The binder covers a surface made of one exposed strand edge, the largely nonpolar sheet face beside it, and nearby helices and loops. That surface belongs to an Rpn family recombination-promoting nuclease/putative transposase from Brachyspira catarrhinii, and the binder is a 63-residue miniprotein.

Target: MLNPFNMSEKAGNKESIVDLKAVTEDGIIVIIEIQTYSTKNFFERTLYYWSKNYSNVLKKGEEYPELKPVISINLIDDILFDKTDNRMHTCYLLKEKNSNKILTDHIQMHYVEIPKFDENADIKKELKNWILFLKSNKEEDMS

Starting binder: MKLYIFYARYNYGGKTRYLRIEVYTDDDDEDSPYALAELAVQLVEQFVPPDATGFEIVLLRRR

Here is the predicted structure of the unmutated complex.
């Protein structure tokens, strides 16, 4: 399998080079994007992609109780947030401004900043191996 | 761009669970869609329903 980050050069895709969609048996939709680097409107674009998927949850004739959560997971080979925050994974939720009470669980925006990967991170071995694969092939291409 | 549709079966909280996965890829390596489907399972296990164990991936539809 080619490293998805190397595939972006062939496809000419600057931001999204792999597009995965998973649906749980409860109907929860998980959209997954692997992206080479961020641009000025990166967060707005991830939110836009989320909103497209959420607006498409309802089939014709379905009512609002049929809405299902959409969870966005964005793997990015770039630094998105302040470098003083060393966390590779962050999750953004819709919260009331003062109390931090979550309004609804229908939106979760996950960002995984691959350059911040630490081999001692508390993540499962199989996912760790995937992240190492993603980092390793990029370094080899520099040779 | 090719579309591959998978169903993955895994264990979570002592129950068998299922995940439908759509993979869009141009990669010509025939193992690539399976590897990407596995990545989707691992991301869901890590961030959506923790503690999933064991899984099986079956190609249901190609292209």
């Amino acid at each position: 399998m080619l490293n998805p980050f190397n595939m972006s050069e062939k496809a000419g895709n600057k931001e999204s080079i792999v597009d995965l969609k998973a649906v749980t048996e409860d109907g929860i939709i998980v959209i997954i994007e692997i992206q080479t680097y961020s641009t000025k409107n990166f967060f707005e674009r991830t939110l836009y992609y989320w909103s497209k998927n959420y607006s498409n949850v309802l089939k014709k004739g379905e009512e609002y109780p049929e809405l299902k959560p959409v969870i966005s997971i964005n793997l990015i080979d770039d630094i998105l947030f302040d470098k003083t925050d060393n966390r590779m994974h962050t999750c953004y939720l819709l919260k009331e401004k003062n109390s931090n009470k979550i309004l609804t669980d229908h939106i979760q925006m996950h960002y995984v900043e691959i350059p911040k990967f630490d081999e001692n991170a508390d993540i499962k071995k199989e996912l760790k191996n995937w992240i190492l694969f993603l980092k390793s092939n990029k370094e080899e291409d520099m040779s | 761009m090719k579309l591959y549709i998978f169903y993955a079966r895994y264990n979570y909280g002592g129950k068998t669970r299922y995940l439908r996965i759509e993979v869009y890829t141009d990669d010509d390596d025939e193992d690539s869609p399976y590897a990407l489907a596995e990545l989707a399972v691992q991301l869901v296990e890590q961030f959506v329903p923790p503690d999933a164990t064991g899984f099986e991936i079956v190609l249901l539809r190609r292209r």

All structures and binding effects described here come from computer prediction, not from experiments. Each candidate is compared with the parent sequence, the best design up to that point.

## Leu43

What happens with glutamine in place of Leu43, in the binder's helix? The candidate is a far poorer predicted binder and is set aside. Leucine rests on the target's Ile32, Ile73, Leu75 and Leu127, whereas the glutamine version has no reliable docked structure. An amide probably fares badly among side chains that cannot hydrogen-bond with it.

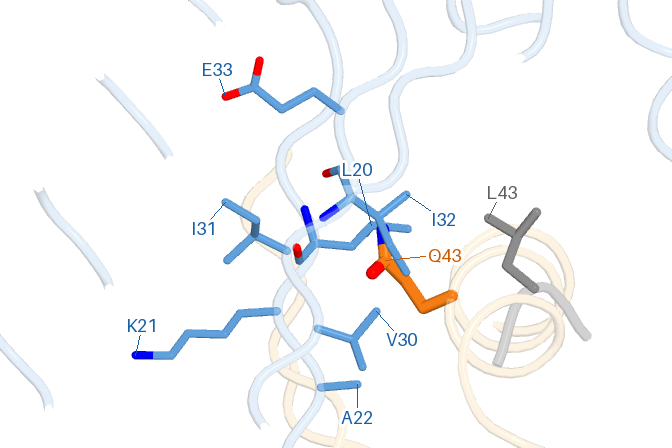
Glutamine replacing Leu43 is overlaid on the parent's pose near target Leu20, Val30 and Ile32, with the old side chain gray, the new one orange and target residues blue. These views use one predicted model apiece and draw its polar contacts as dashes; a bond that most other predictions lack is treated as absent in the text.

## Phe47

One helical turn along, what does asparagine in place of Phe47 do? By the score it is far inferior, so the parent stays. The phenyl ring lies against the target's Ile73, His89, Val112 and Leu127; with asparagine, the complex cannot be modelled confidently. A small polar group presumably leaves this greasy patch poorly covered.

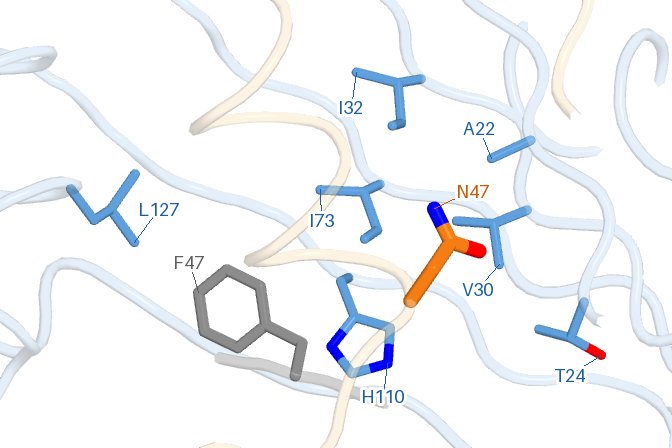
Asparagine replacing Phe47 is overlaid on the parent's pose, with target Ile73, His110 and Leu127.

## Arg20 and Leu43

How does the binder take glutamine in place of Arg20, on its second strand, with histidine in place of Leu43? It becomes a much poorer predicted binder, and neither replacement is kept. Arg20's backbone bond to target Val23 and Leu43's packing give way to an uncertain placement. Histidine's polarity is the likelier cause, given glutamine's result at 43, but the pair cannot be separated.

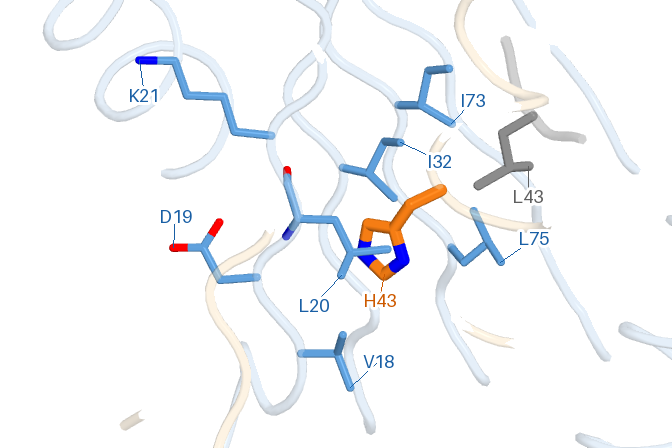
Histidine replacing Leu43 is overlaid on the parent's pose, with target Ile32, Ile73 and Leu75.

## Ile21

What follows from tryptophan in place of Ile21, on the same strand? This candidate is inferior by the score and is dropped. Isoleucine only grazes the target's Lys21 and Ala22, yet with tryptophan no dependable binding arrangement emerges. The bulky ring may crowd the space between strand, helix and target.

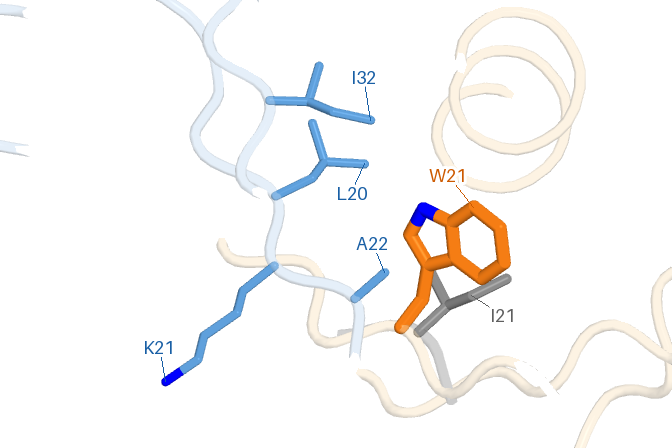
Tryptophan replacing Ile21 is shown with target Leu20, Lys21, Ala22 and Ile32.

## Tyr24

And arginine in place of Tyr24, farther along that strand? It makes a better predicted binder and becomes the parent sequence. Both residues pair with target Asp19 through the backbone, while binder Asp27 loses a hydrogen bond to target Leu2 and binder Ser32 leaves target Met1. These contacts do not explain the gain. A positive charge near Asp19 might help, but no salt bridge appears.

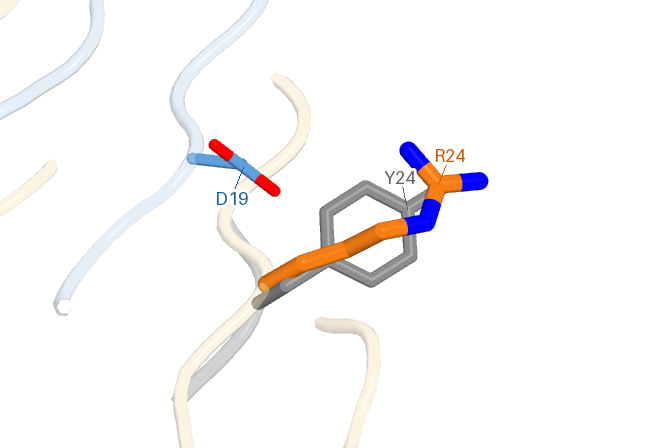
Arginine replacing Tyr24 is shown with target Asp19.

## Arg20 and Asp31

What about aspartate in place of Arg20, with threonine in place of Asp31 at the start of the helix? The result is a poorer predicted binder, leaving the parent unchanged. The backbone bond from position 20 to target Val23 survives, and threonine brushes target Leu2 and Pro4, where Asp31 had no consistent contact. Little here accounts for the decline, though aspartate is generally a weak strand former.

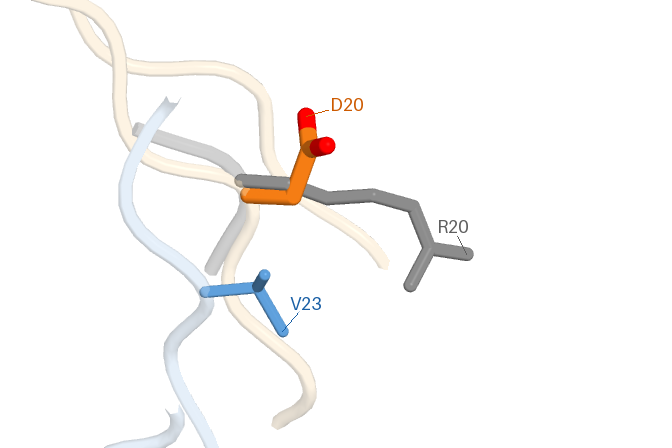
Aspartate replacing Arg20 is shown with target Val23.

## Ala35 and Leu39

Within the helix, what comes of glutamine in place of Ala35 and glutamate in place of Leu39? The score rates this candidate far inferior, and it goes no further. Both original residues lean on target Trp130, and Ala35 also meets target Met1. The new version finds no trustworthy placement. Bulk at 35, charge at 39, or both could spoil the fit against the tryptophan.

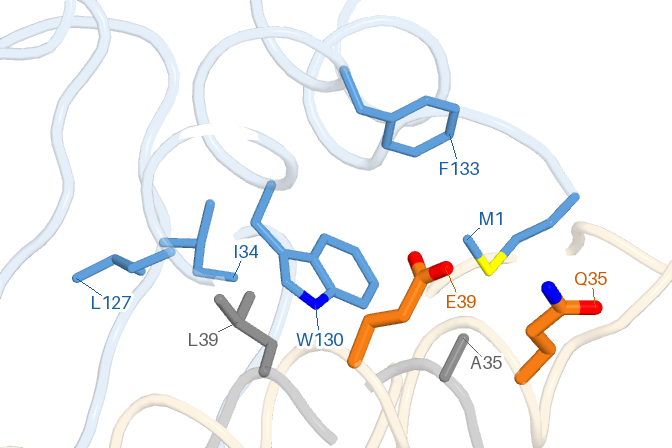
Glutamine at 35 and glutamate at 39 are overlaid on the parent's pose, with target Met1, Leu127 and Trp130.

## Ala35 and Pro49

How does threonine in place of Ala35 fare with leucine in place of Pro49, in the loop after the helix? This is a far better predicted binder, and both replacements carry forward. Threonine keeps alanine's contacts with target Met1 and Trp130. Leucine reaches target Thr24, whereas proline had no lasting partner. Binder Tyr10 also gains a hydrogen bond to target Glu25's backbone, although binder Gln42 leaves target Leu127. Wider coverage plausibly helps, but neither replacement can be credited alone.

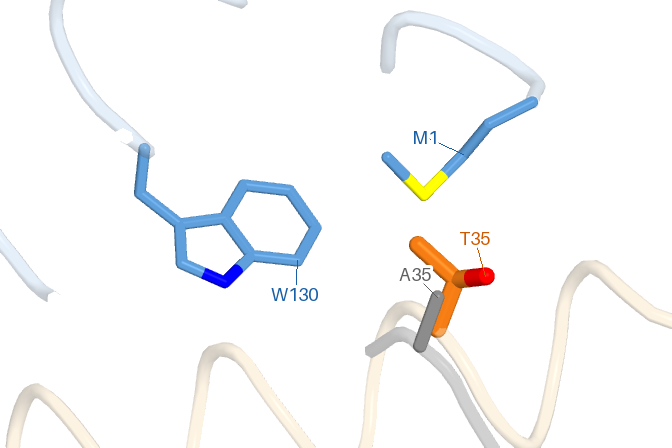
Threonine replacing Ala35 is shown with target Met1 and Trp130.

## Ile21 and Gln46

What is the effect of valine in place of Ile21, with glutamate in place of Gln46 late in the helix? Predicted binding is about level, so the parent stands. Valine skims target Lys21 and Ala22 just as isoleucine does. Glutamate retains glutamine's packing on target Ile123 and Leu127 and its hydrogen bond to the Lys124 backbone, losing only the bond to Asp122. Similar shapes seem to suffice.

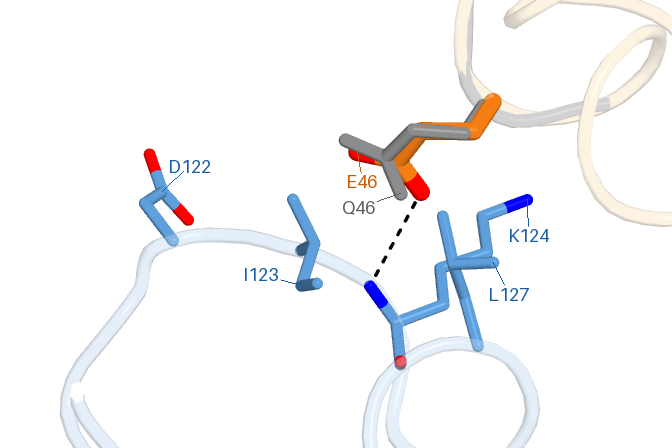
Glutamate replacing Gln46 is shown with target Asp122, Ile123, Lys124 and Leu127.

## Arg17

Where does isoleucine in place of Arg17, early in the second strand, leave the design? It is inferior by the score, and arginine stays. Isoleucine still touches target Glu25 but cannot form arginine's salt bridge with target Asp26. The binder's Tyr10 and Leu49 contacts also go, while its Ala40 and Gln42 gain some packing. This acidic loop appears to favor a positive partner.

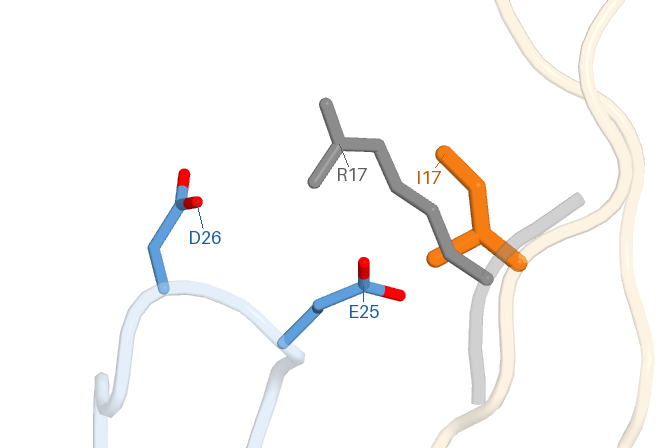
Isoleucine replacing Arg17 is shown with target Glu25 and Asp26.

## Glu38 and Phe47

What happens to the helix with glutamine in place of Glu38 and isoleucine in place of Phe47? The score hardly moves, and the parent is retained. Position 38 loosens its contact with target Trp130. Isoleucine keeps target Ile73 and His89 and trades Val112 and Leu127 for His110, while binder Asp27 gains contact with target Leu2. Position 47 apparently can do without an aromatic ring.

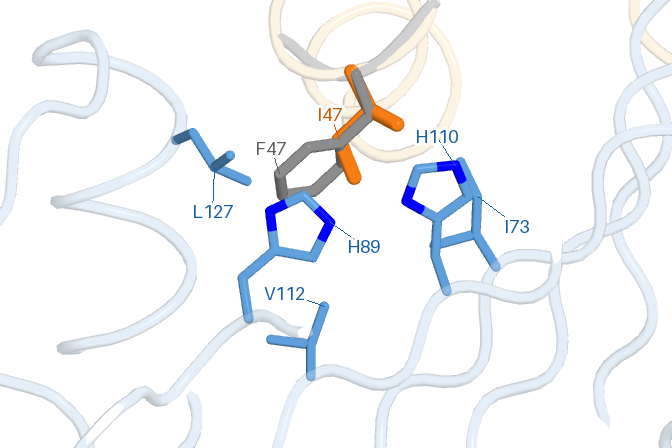
Isoleucine replacing Phe47 is shown with target Ile73, His89, His110, Val112 and Leu127.

## Leu43 and Phe47

What about isoleucine in place of Leu43, together with methionine in place of Phe47? As a predicted binder it roughly matches the parent, which remains. Both positions let go of target Leu127, but isoleucine holds the target's Ile32, Ile73 and Leu75, and methionine its Ile73, His89 and Val112. Nonpolar character seems to matter more than exact shape.

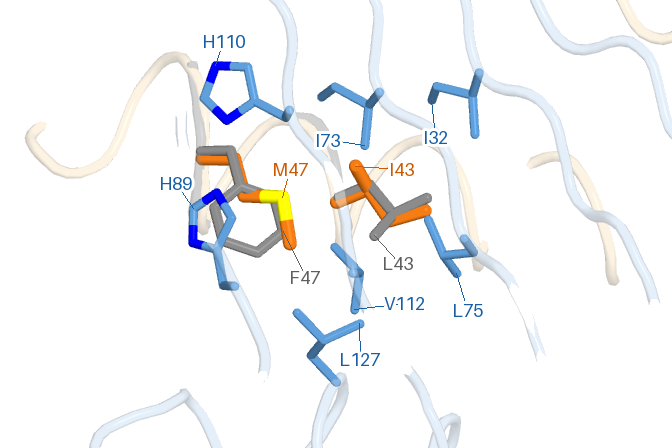
Isoleucine at 43 and methionine at 47 are shown with target Ile32, Ile73, Leu75, His89, Val112 and Leu127.

## Arg17 and Ser32

How does lysine in place of Arg17 do alongside isoleucine in place of Ser32, early in the helix? The candidate is superior by the score and takes over as parent. Lysine preserves the contact with target Glu25 and the salt bridge to target Asp26. Isoleucine settles against target Leu2 and Met7, where serine only grazed Leu2. Binder Thr25 and Asp26 gain hydrogen bonds to target Ile17's backbone, although binder Glu22 and Val23 lose some packing. The added nonpolar contact and longer strand pairing may explain the gain, which belongs to the two replacements jointly.

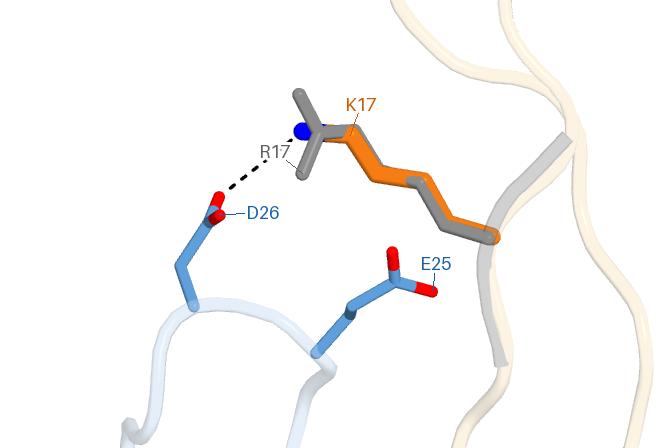
Lysine replacing Arg17 is shown with target Glu25 and Asp26.

## Gln46 and Ala52

What results from lysine in place of Gln46, with isoleucine in place of Ala52 in the following loop? A far poorer predicted binder results, and it is discarded. Lysine keeps the packing on target Ile123 and Leu127 but loses the backbone bond to Lys124, and isoleucine lacks alanine's faint contact with that residue. Despite some new packing elsewhere, binder Met1 and Tyr10 lose contacts and Lys17 loses its salt bridge. Unlike glutamine and glutamate, lysine's side chain cannot accept a hydrogen bond, which may matter, though position 52 could share the blame.

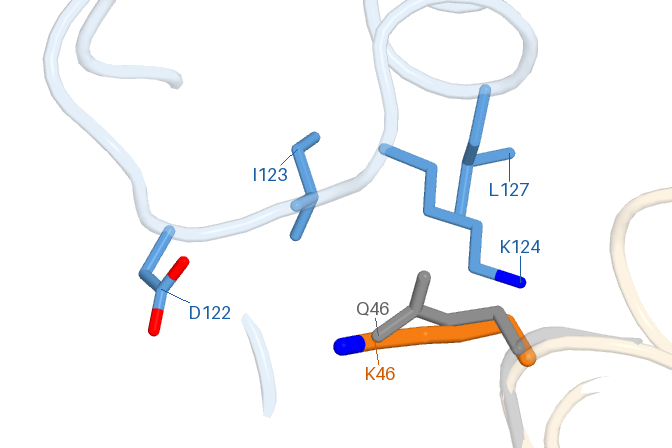
Lysine replacing Gln46 is shown with target Asp122, Ile123, Lys124 and Leu127.

## Met1 and Leu43

What do alanine in place of Met1, at the binder's amino terminus, and glutamate in place of Leu43 bring? The score finds them inferior, so neither is adopted. Alanine gives up methionine's contact with target Ile17, and binder Thr25 and Asp26 lose their bonds to it. Glutamate leaves target Leu127 but stays against the target's Ile32, Ile73 and Leu75, probably an uncomfortable setting for a charge. The contacts do not explain why this setback is milder than the earlier ones at 43.

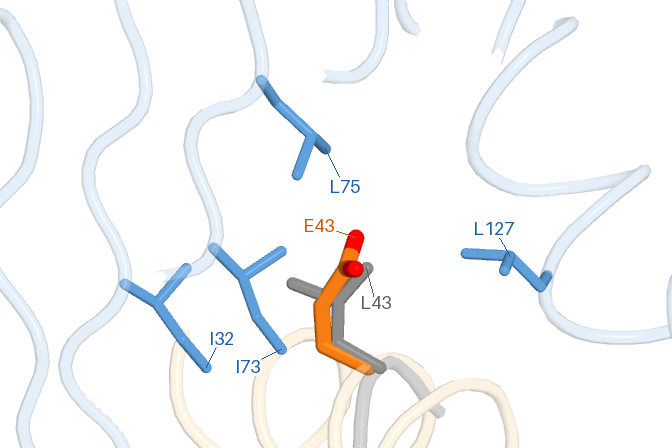
Glutamate replacing Leu43 is shown with target Ile32, Ile73, Leu75 and Leu127.

## Position 47

And tyrosine in place of Phe47? It is neither a better nor a poorer predicted binder, and phenylalanine stays. The ring keeps target His89, Val112 and Leu127 but leaves Ile73, and binder Thr25 and Asp26 lose their bonds to target Ile17. The site seems to tolerate a hydroxyl on a large, mostly nonpolar side chain.

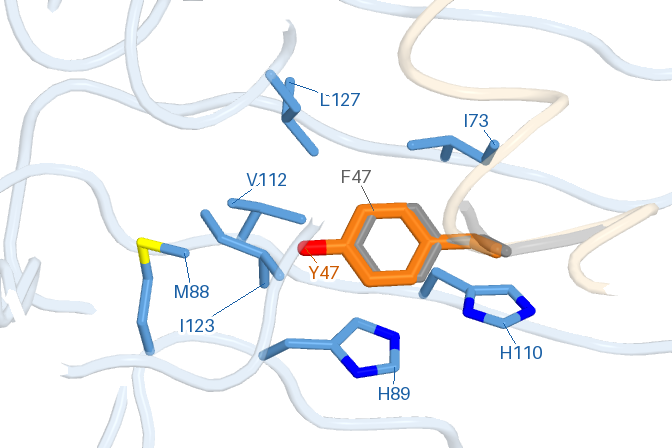
Tyrosine replacing Phe47 is shown with target Ile73, His89, Val112 and Leu127.

## What the target asks of a binder

The best design carries Lys17, Arg24, Ile32, Thr35 and Leu49. It is a far better predicted binder than the starting design, with a confidently modelled interface.

Final binder: MKLYIFYARYNYGGKTKYLRIEVRTDDDDEDIPYTLAELAVQLVEQFVLPDATGFEIVLLRRR

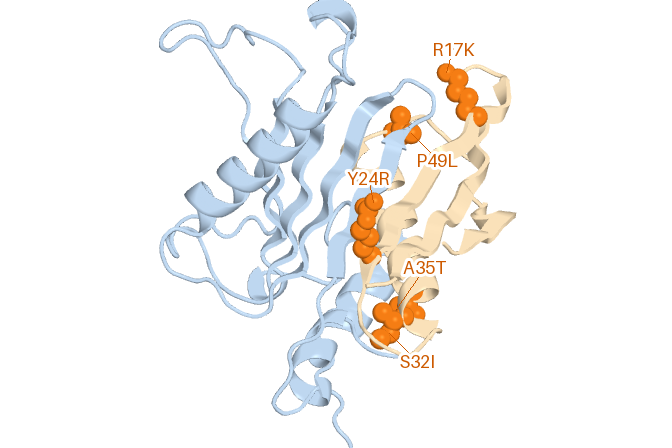
The final complex shows the target in pale blue, the binder in pale orange and the side chains that differ from the start as orange spheres.

The predictions favor a binder strand that pairs, backbone to backbone, with the target's edge from Ile17 to Glu25. Along it, binder position 17 does best with a positive charge facing target Asp26, position 21 with a modest branched side chain, and position 24 with arginine over tyrosine.

Beside that strand, they favor a nonpolar helix face: leucine or isoleucine at binder position 43, and phenylalanine, isoleucine, methionine or tyrosine at 47, covering the target patch around Ile73 and Leu127. A compact residue at 35 and leucine at 39 suit target Trp130, and a hydrogen-bond acceptor at 46 suits the backbone of target Lys124. Isoleucine at 32 and leucine at 49 extend the coverage, though each appears only in a paired replacement.

The predictions argue against polar or charged residues at 43, asparagine at 47, tryptophan at 21 and loss of the charge at 17. Aspartate at 20, glutamine at 35, glutamate at 39 and lysine at 46 also warrant caution, although none is tested alone.